# Mutating a minibinder against a death-on-curing family toxin

The target is a type II toxin-antitoxin system death-on-curing family toxin from Actinomycetota, or possibly one domain of it: MIKLNVRDVLSLYKIVCSATGGISEIRDIGALESAIYHSYASFEGKDLYETIEEKASRHAYGIIRNHPFLDGNKRTGLFVMLVFLELNGIELKFSQSELVALGTNIAKGTVDSRHIEKWIIRHKEKK

The starting design is an 88-residue minibinder: SYVREELKKVLKEIERVYNSNMSDKKRKKELKKLLKRAMEGFAMRAPFHAGRIALASIRLIDRMVDYNPPSYVDLFLALAIEVVKASL

Backbone model:
Amino acid sequence: MIKLNVRDVLSLYKIVCSATGGISEIRDIGALESAIYHSYASFEGKDLYETIEEKASRHAYGIIRNHPFLDGNKRTGLFVMLVFLELNGIELKFSQSELVALGTNIAKGTVDSRHIEKWIIRHKEKK
Amino acid sequence: SYVREELKKVLKEIERVYNSNMSDKKRKKELKKLLKRAMEGFAMRAPFHAGRIALASIRLIDRMVDYNPPSYVDLFLALAIEVVKASL
């Protein structure tokens, strides 16, 4: 499994801000570290989130809900999730409207990590 | 070095295509082709995470079944370009 560390996510965030013309400002670095580390957390030798899909879901959920950045939390959380899936061989197909709706619903609190996982599974490209 | 100069040339061409007045569909196709060529040629030379992240970003362009500007496709393209720049 290819993991994303805090430095990787900060690099992706700066790129998101550069692409959208925003200022790359961190509101709470501890909130970011918590979101990323929680995705790989284990208890009694067992991962809390076992599958690639589960871990990817926690990246998006944690980043968007913990709000570590001044701006671009939705875009960054979704992009980090998608990059993590690609790095680990999970290929999706989705529309722009589906992705935007997912990000909005996570930010509103109407979609949790389990819902994101189901979204990923539904959008897996079939062979 | 020679590799660094080739990356600069490809980045310059990417910027030209990105800022051109071609249709959004044609722009996406040309940018994807240029980015794929750049990353395939230099994947072994980029830092481990930066090179893999760049390739993943390029592959994401293919995952969106529609292309509607303004869109996440334009964001994916911009992010791929910036990751390639950061890899130099």

The site combines a hydrophobic patch on the target's helices (Ile15, Phe79, Leu82, Val83, Leu87), the acidic Asp8 and Glu86, and a loop from Glu91 to Ser95. The binder meets it with helices 3 and 4. Structures and effects on binding alike are computed predictions, not measurements. Each design mutates the working design, meaning the best binder so far.

1. This design puts asparagine in place of Met64, which rests against the target's Phe94, Ser95 and Gln96, and glutamate in place of Leu75, which touches target Val16. It scores far below the start, and no reliable binding pose emerges. Making two hydrophobic contacts polar is a plausible cause, though their effects cannot be separated.

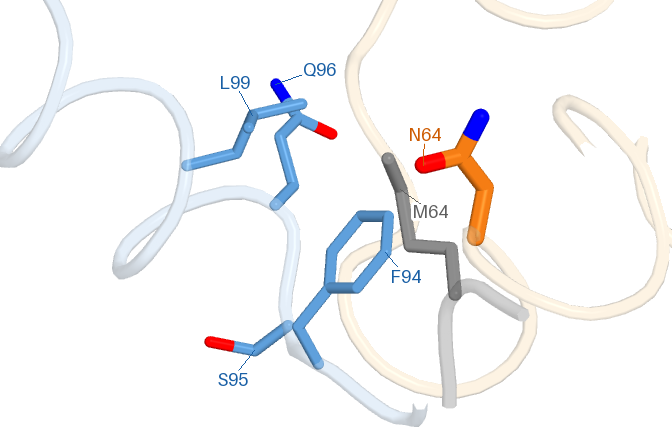
Asparagine in place of Met64, overlaid on the earlier pose, with the old side chain gray, the new one orange and target Phe94, Ser95, Gln96 and Leu99 blue. Here and below, any dashes link polar atoms that lie close in one sampled model; only those that persist from model to model count as bonds in the text.

2. Arginine goes in place of Ser57, which has no consistent target contact, and aspartate in place of Pro70, whose backbone hydrogen-bonds to target Gln96. The pair is predicted to weaken binding greatly. The binder's placement becomes uncertain, perhaps because a long, charged arginine fits poorly beside the hydrophobic patch.

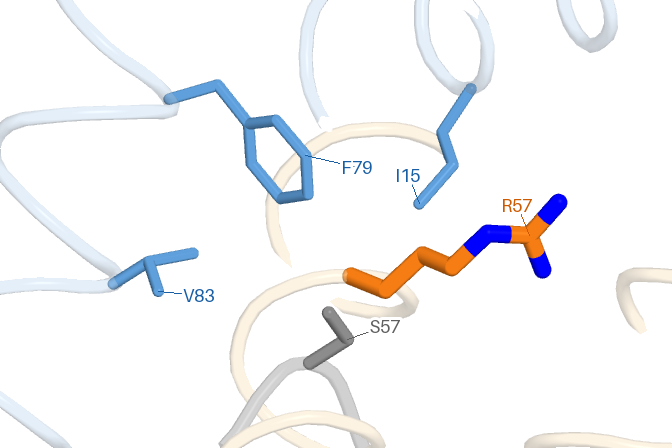
Arginine in place of Ser57, near target Ile15, Phe79 and Val83.

3. Helix 4 takes valine in place of Leu79, which contacts the target's Ile15 and Phe79, and glutamine in place of Glu82, which also lies against Ile15. This scores above the start and becomes the working design. Val79 only grazes Ile15, while Gln82 keeps that contact and hydrogen-bonds to target Ser11. The binder shifts, bringing its Ser57 against target Ile15 and Phe79 but costing its Arg63 a salt bridge to target Glu86. The gain may come from this reseating or the new hydrogen bond; neither mutation can be credited alone.

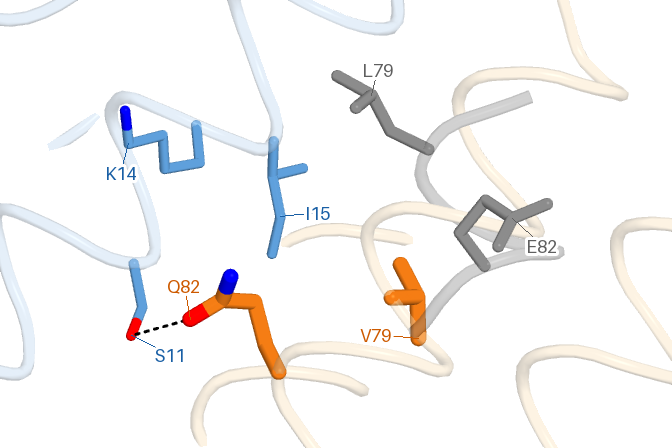
Valine in place of Leu79 and glutamine in place of Glu82, with the old binder overlaid on the new pose beside target Ser11, Lys14 and Ile15.

4. Next come tryptophan in place of Arg63 and tyrosine in place of Val79. Arg63 hydrogen-bonds to the backbone of target Leu92 and leans on Phe94, while Val79 brushes target Ile15. The design is predicted to bind much worse and has no dependable pose. Either ring may be too bulky for its position.

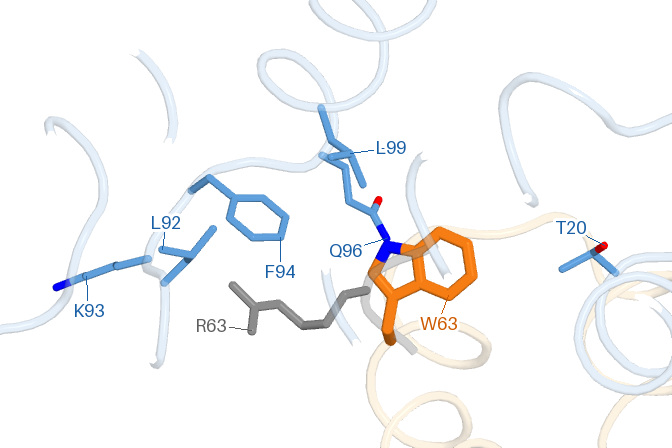
Tryptophan in place of Arg63, overlaid on the earlier pose with target Thr20, Leu92, Lys93, Phe94, Gln96 and Leu99.

5. This design has phenylalanine in place of His49, which hydrogen-bonds to target Asp8, and tyrosine in place of Asp66, now without a regular target partner. It scores far below the working design and cannot be placed reliably. Phenylalanine's side chain cannot supply that hydrogen bond, a possible explanation, although the tyrosine may contribute.

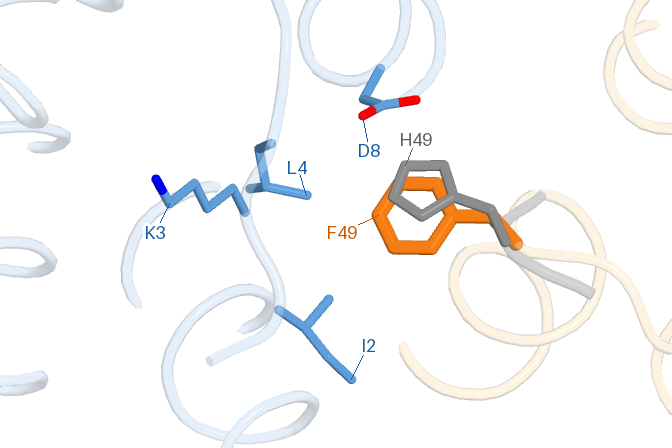
Phenylalanine in place of His49, beside target Ile2, Lys3, Leu4 and Asp8.

6. The single mutation is proline in place of Tyr2, which lies off the interface in helix 1. Predicted binding is essentially unchanged, so the working design stands. Proline also stays clear of the target, and a helix's first turn often accommodates it.

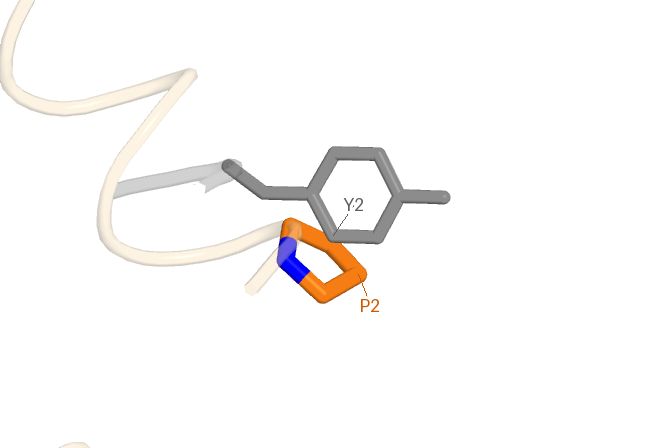
Proline in place of Tyr2, with no target residue near enough to draw.

7. Serine goes in place of Ala56, a helix 3 residue nestled against target Val83 and Glu86. This is predicted to weaken binding sharply. Ser56 only skims those residues and target Leu87, although binder Leu60 gains contact with target Phe79. A hydroxyl probably costs too much to bury in this largely hydrophobic spot.

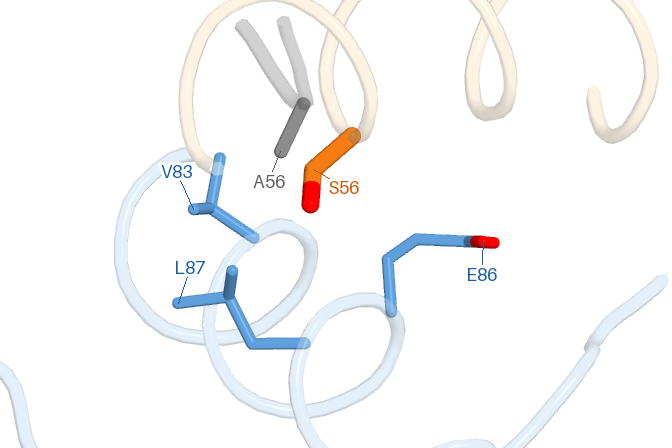
Serine in place of Ala56, facing target Val83, Glu86 and Leu87.

8. Here phenylalanine stands in place of Met64, which now touches target Arg75 and Phe79. The design scores below the working design. The ring keeps those contacts and adds target Leu78, Leu82 and Leu99, but binder Ile61 loses target Val16, and binder Ser71 and Leu75 lose target Ala19. Accommodating the ring seems to cost more elsewhere than it gains locally.

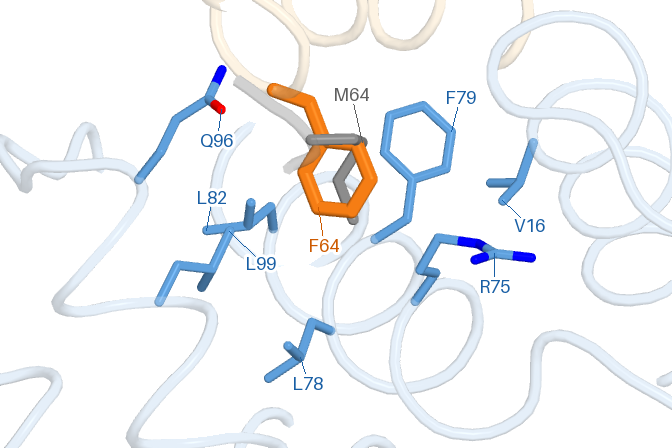
Phenylalanine in place of Met64, among target Val16, Arg75, Leu78, Phe79, Leu82, Gln96 and Leu99.

9. Methionine goes in place of Ser57, which sits against target Ile15 and Phe79. The binder is predicted to bind far worse, with no well-defined pose. Methionine suits hydrophobic neighbours chemically, so the likelier problem is a lack of room.

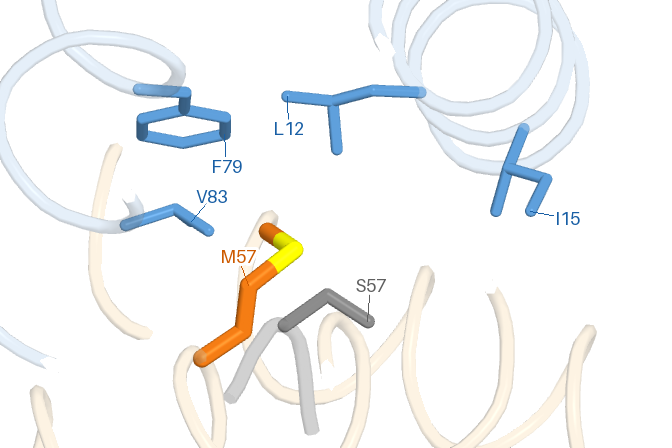
Methionine in place of Ser57, near target Leu12, Ile15, Phe79 and Val83.

10. This design carries phenylalanine in place of Arg52, which contacts target Ile2, and alanine in place of Pro70, which lightly touches target Ala19. It scores far below the working design. With no trustworthy pose, the cause is unclear: the ring may fit poorly, or the start of helix 4 may need proline's rigidity.

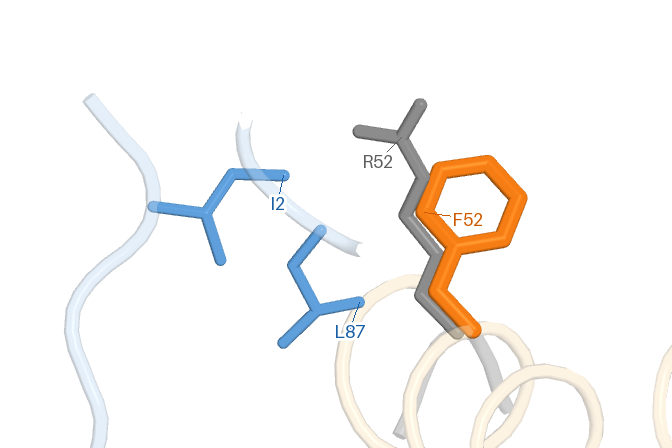
Phenylalanine in place of Arg52, beside target Ile2 and Leu87.

11. Helix 1 takes leucine in place of Ile14, which makes no consistent target contact. The mutation is predicted to strengthen binding greatly and joins the working design. Leu14 is also off the interface, yet the pose moves. Binder Arg59, Leu60 and Arg63 gain target Glu86, Phe79 and Glu91, respectively, while binder Ile53 leaves target Leu12 and binder Ser57 eases away from the patch. Altered packing inside the binder may reposition its binding helices, but the contacts do not establish this.

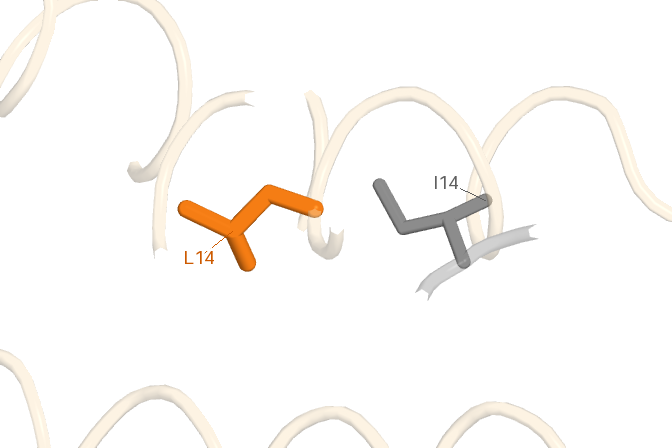
Leucine in place of Ile14, with the old binder overlaid on the new pose and no target residue within drawing range.

12. Glutamate goes in place of Arg59, which rests on target Glu86, and lysine in place of Arg63, which forms a salt bridge with Glu86, touches target Glu91 and hydrogen-bonds to the Leu92 backbone. The result scores far below the working design. In a shifted pose, Glu59 disengages and Lys63 contacts only target Phe94. Glu86 probably repels the new glutamate, and lysine may be unable to reproduce arginine's spread of interactions.

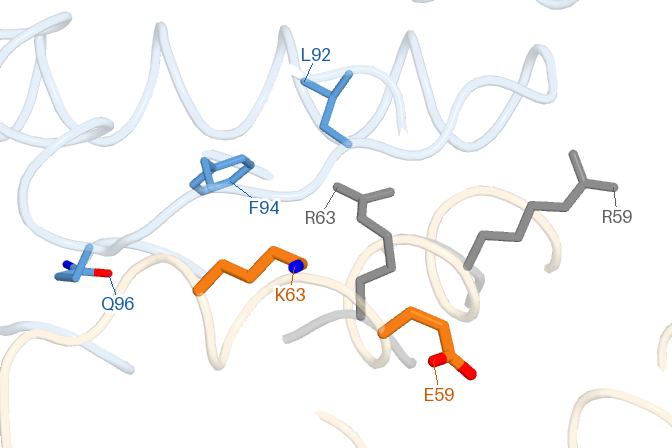
Glutamate in place of Arg59 and lysine in place of Arg63, with the old binder overlaid on the new pose beside target Leu92, Phe94 and Gln96.

13. Proline in place of Tyr2, still off the interface, is now tried with Leu14 present. The design is predicted to bind much worse. Pro2 does not engage the target, but the binder moves, and its His49, Ala56 and Leu60 lose their packing against target Asp8, Glu86 and Phe79, despite new contacts elsewhere. The contacts do not explain why proline acts differently than in design 6.

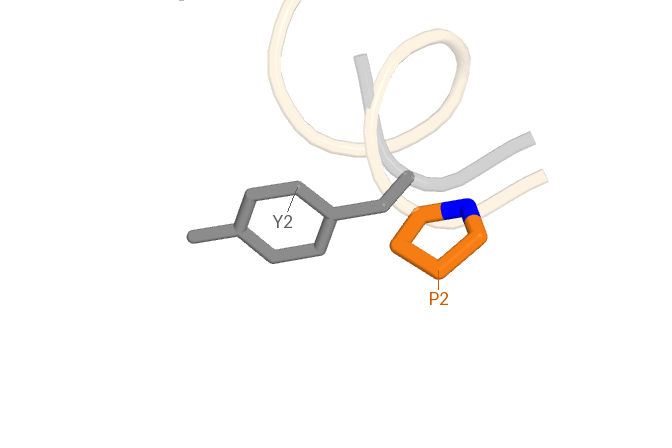
Proline in place of Tyr2, with the old binder overlaid on the new pose and no target residue close enough to show.

14. This design combines proline in place of Tyr2 with lysine in place of Met39 in helix 2; neither original residue has a steady target partner. It scores about level with the working design and is not kept. Both new residues remain off the interface. Lysine might offset the proline, or the drop in design 13 may reflect a sensitive prediction.

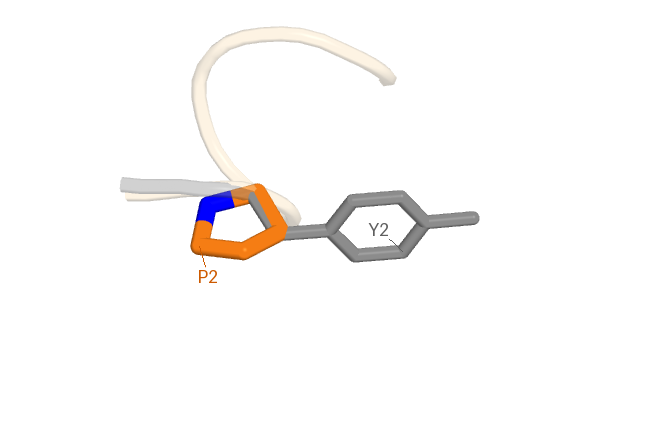
Proline in place of Tyr2, with no target residue within drawing range.

15. Lysine in place of Met39, away from the target, is paired with threonine in place of Ser57, which now just grazes target Leu12, Phe79 and Val83. Predicted binding hardly changes, and neither mutation is adopted. Lys39 stays clear, while Thr57 settles against Phe79 and Val83. Threonine appears small enough to fit here.

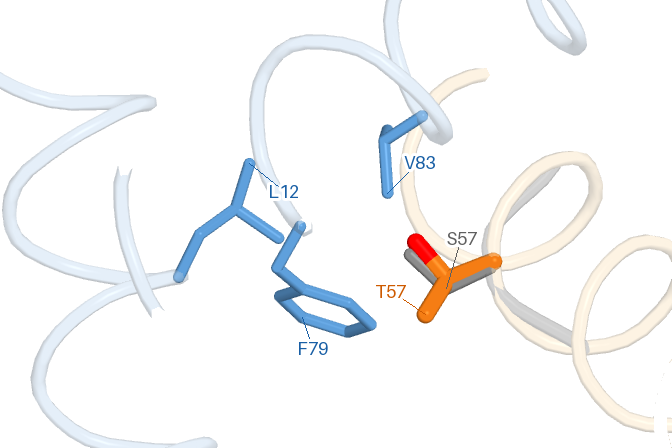
Threonine in place of Ser57, facing target Leu12, Phe79 and Val83.

16. Threonine goes in place of Leu60, which lies on target Phe79, Leu82 and Val83, and phenylalanine in place of Ala86, which touches target Ile15. Together they are predicted to weaken binding severely. Thr60 keeps the same neighbours, Phe86 meets target Arg7 and Ser11 instead, and a shift strips contacts with the target loop from binder Arg63, Met64 and Tyr67. Threonine may cover the patch poorly, or the ring may displace the binder.

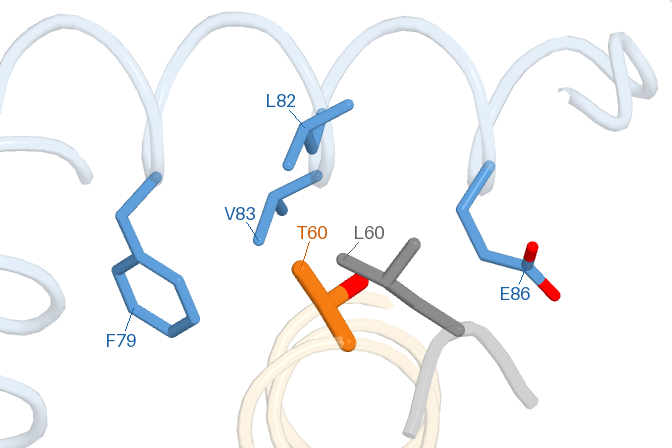
Threonine in place of Leu60, beside target Phe79, Leu82, Val83 and Glu86.

17. The mutations are phenylalanine in place of Ile53, which contacts target Leu4, Asp8 and Leu87, and glutamate in place of Tyr67, which lies along target Lys93 and hydrogen-bonds to Glu125. The design scores far below the working design and has no convincing pose. Crowding by the ring and repulsion between the glutamates are both plausible causes.

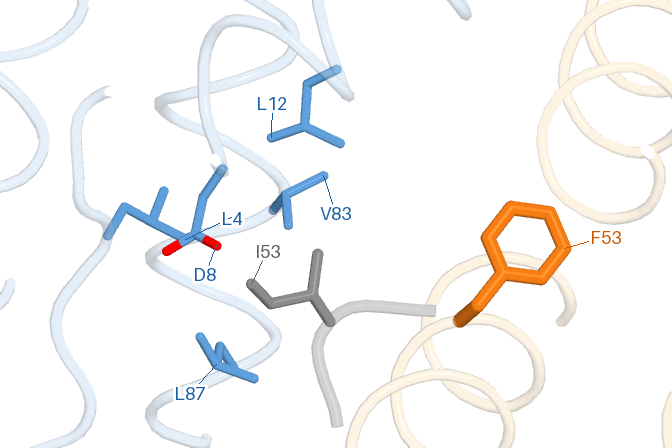
Phenylalanine in place of Ile53, overlaid on the earlier pose with target Leu4, Asp8, Leu12, Val83 and Leu87.

18. Lysine in place of Met39, which lies outside the interface, is tested alone. It scores about the same as the working design, which stays. Lys39 finds no lasting target contact either, which probably explains the indifference.

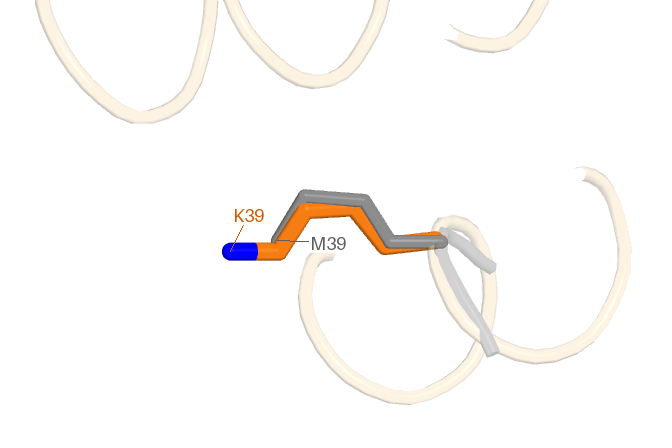
Lysine in place of Met39, with no target residue near enough to draw.

The best overall is design 11, predicted to bind far better than the start and with a confidently modelled interface. It carries leucine in place of Ile14, valine in place of Leu79 and glutamine in place of Glu82.

Its sequence is: SYVREELKKVLKELERVYNSNMSDKKRKKELKKLLKRAMEGFAMRAPFHAGRIALASIRLIDRMVDYNPPSYVDLFLAVAIQVVKASL

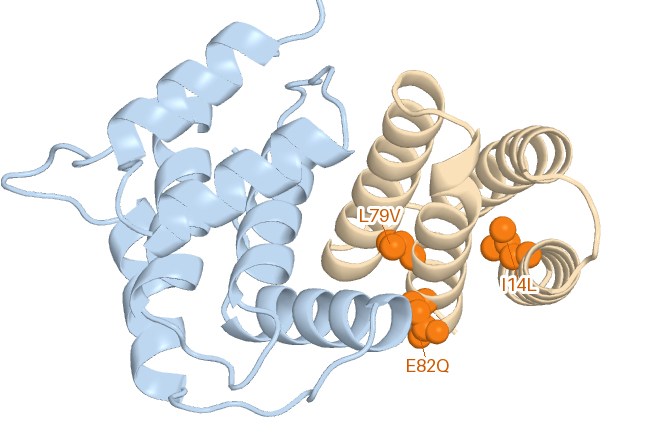
The whole final complex, with the target pale blue, the binder pale orange and side chains that differ from the start as orange spheres.

Against this target, the predictions favor a helix 3 that covers the hydrophobic patch with aliphatic side chains: Ile53, Ala56 and Leu60. Binder position 56 seems to need a nonpolar residue, position 57 a small one such as serine or threonine, and position 64 prefers flexible methionine to phenylalanine. Around the patch, binder His49 pairs with target Asp8, binder Arg59 and Arg63 with target Glu86, and binder Tyr67 with target Glu125. These polar residues, like Ile53 and Leu60, are mutated only in pairs, so their individual importance is inferred.

On helix 4, the predictions favor Val79 together with Gln82, which join Ala78, Val83 and Ala86 along the target helix bearing Ile15 and Ala19. Away from the interface they favor Leu14, apparently through its effect on the pose. They disfavor bulky additions at close contacts, polar replacements on the hydrophobic face, and acidic residues opposite the target's glutamates.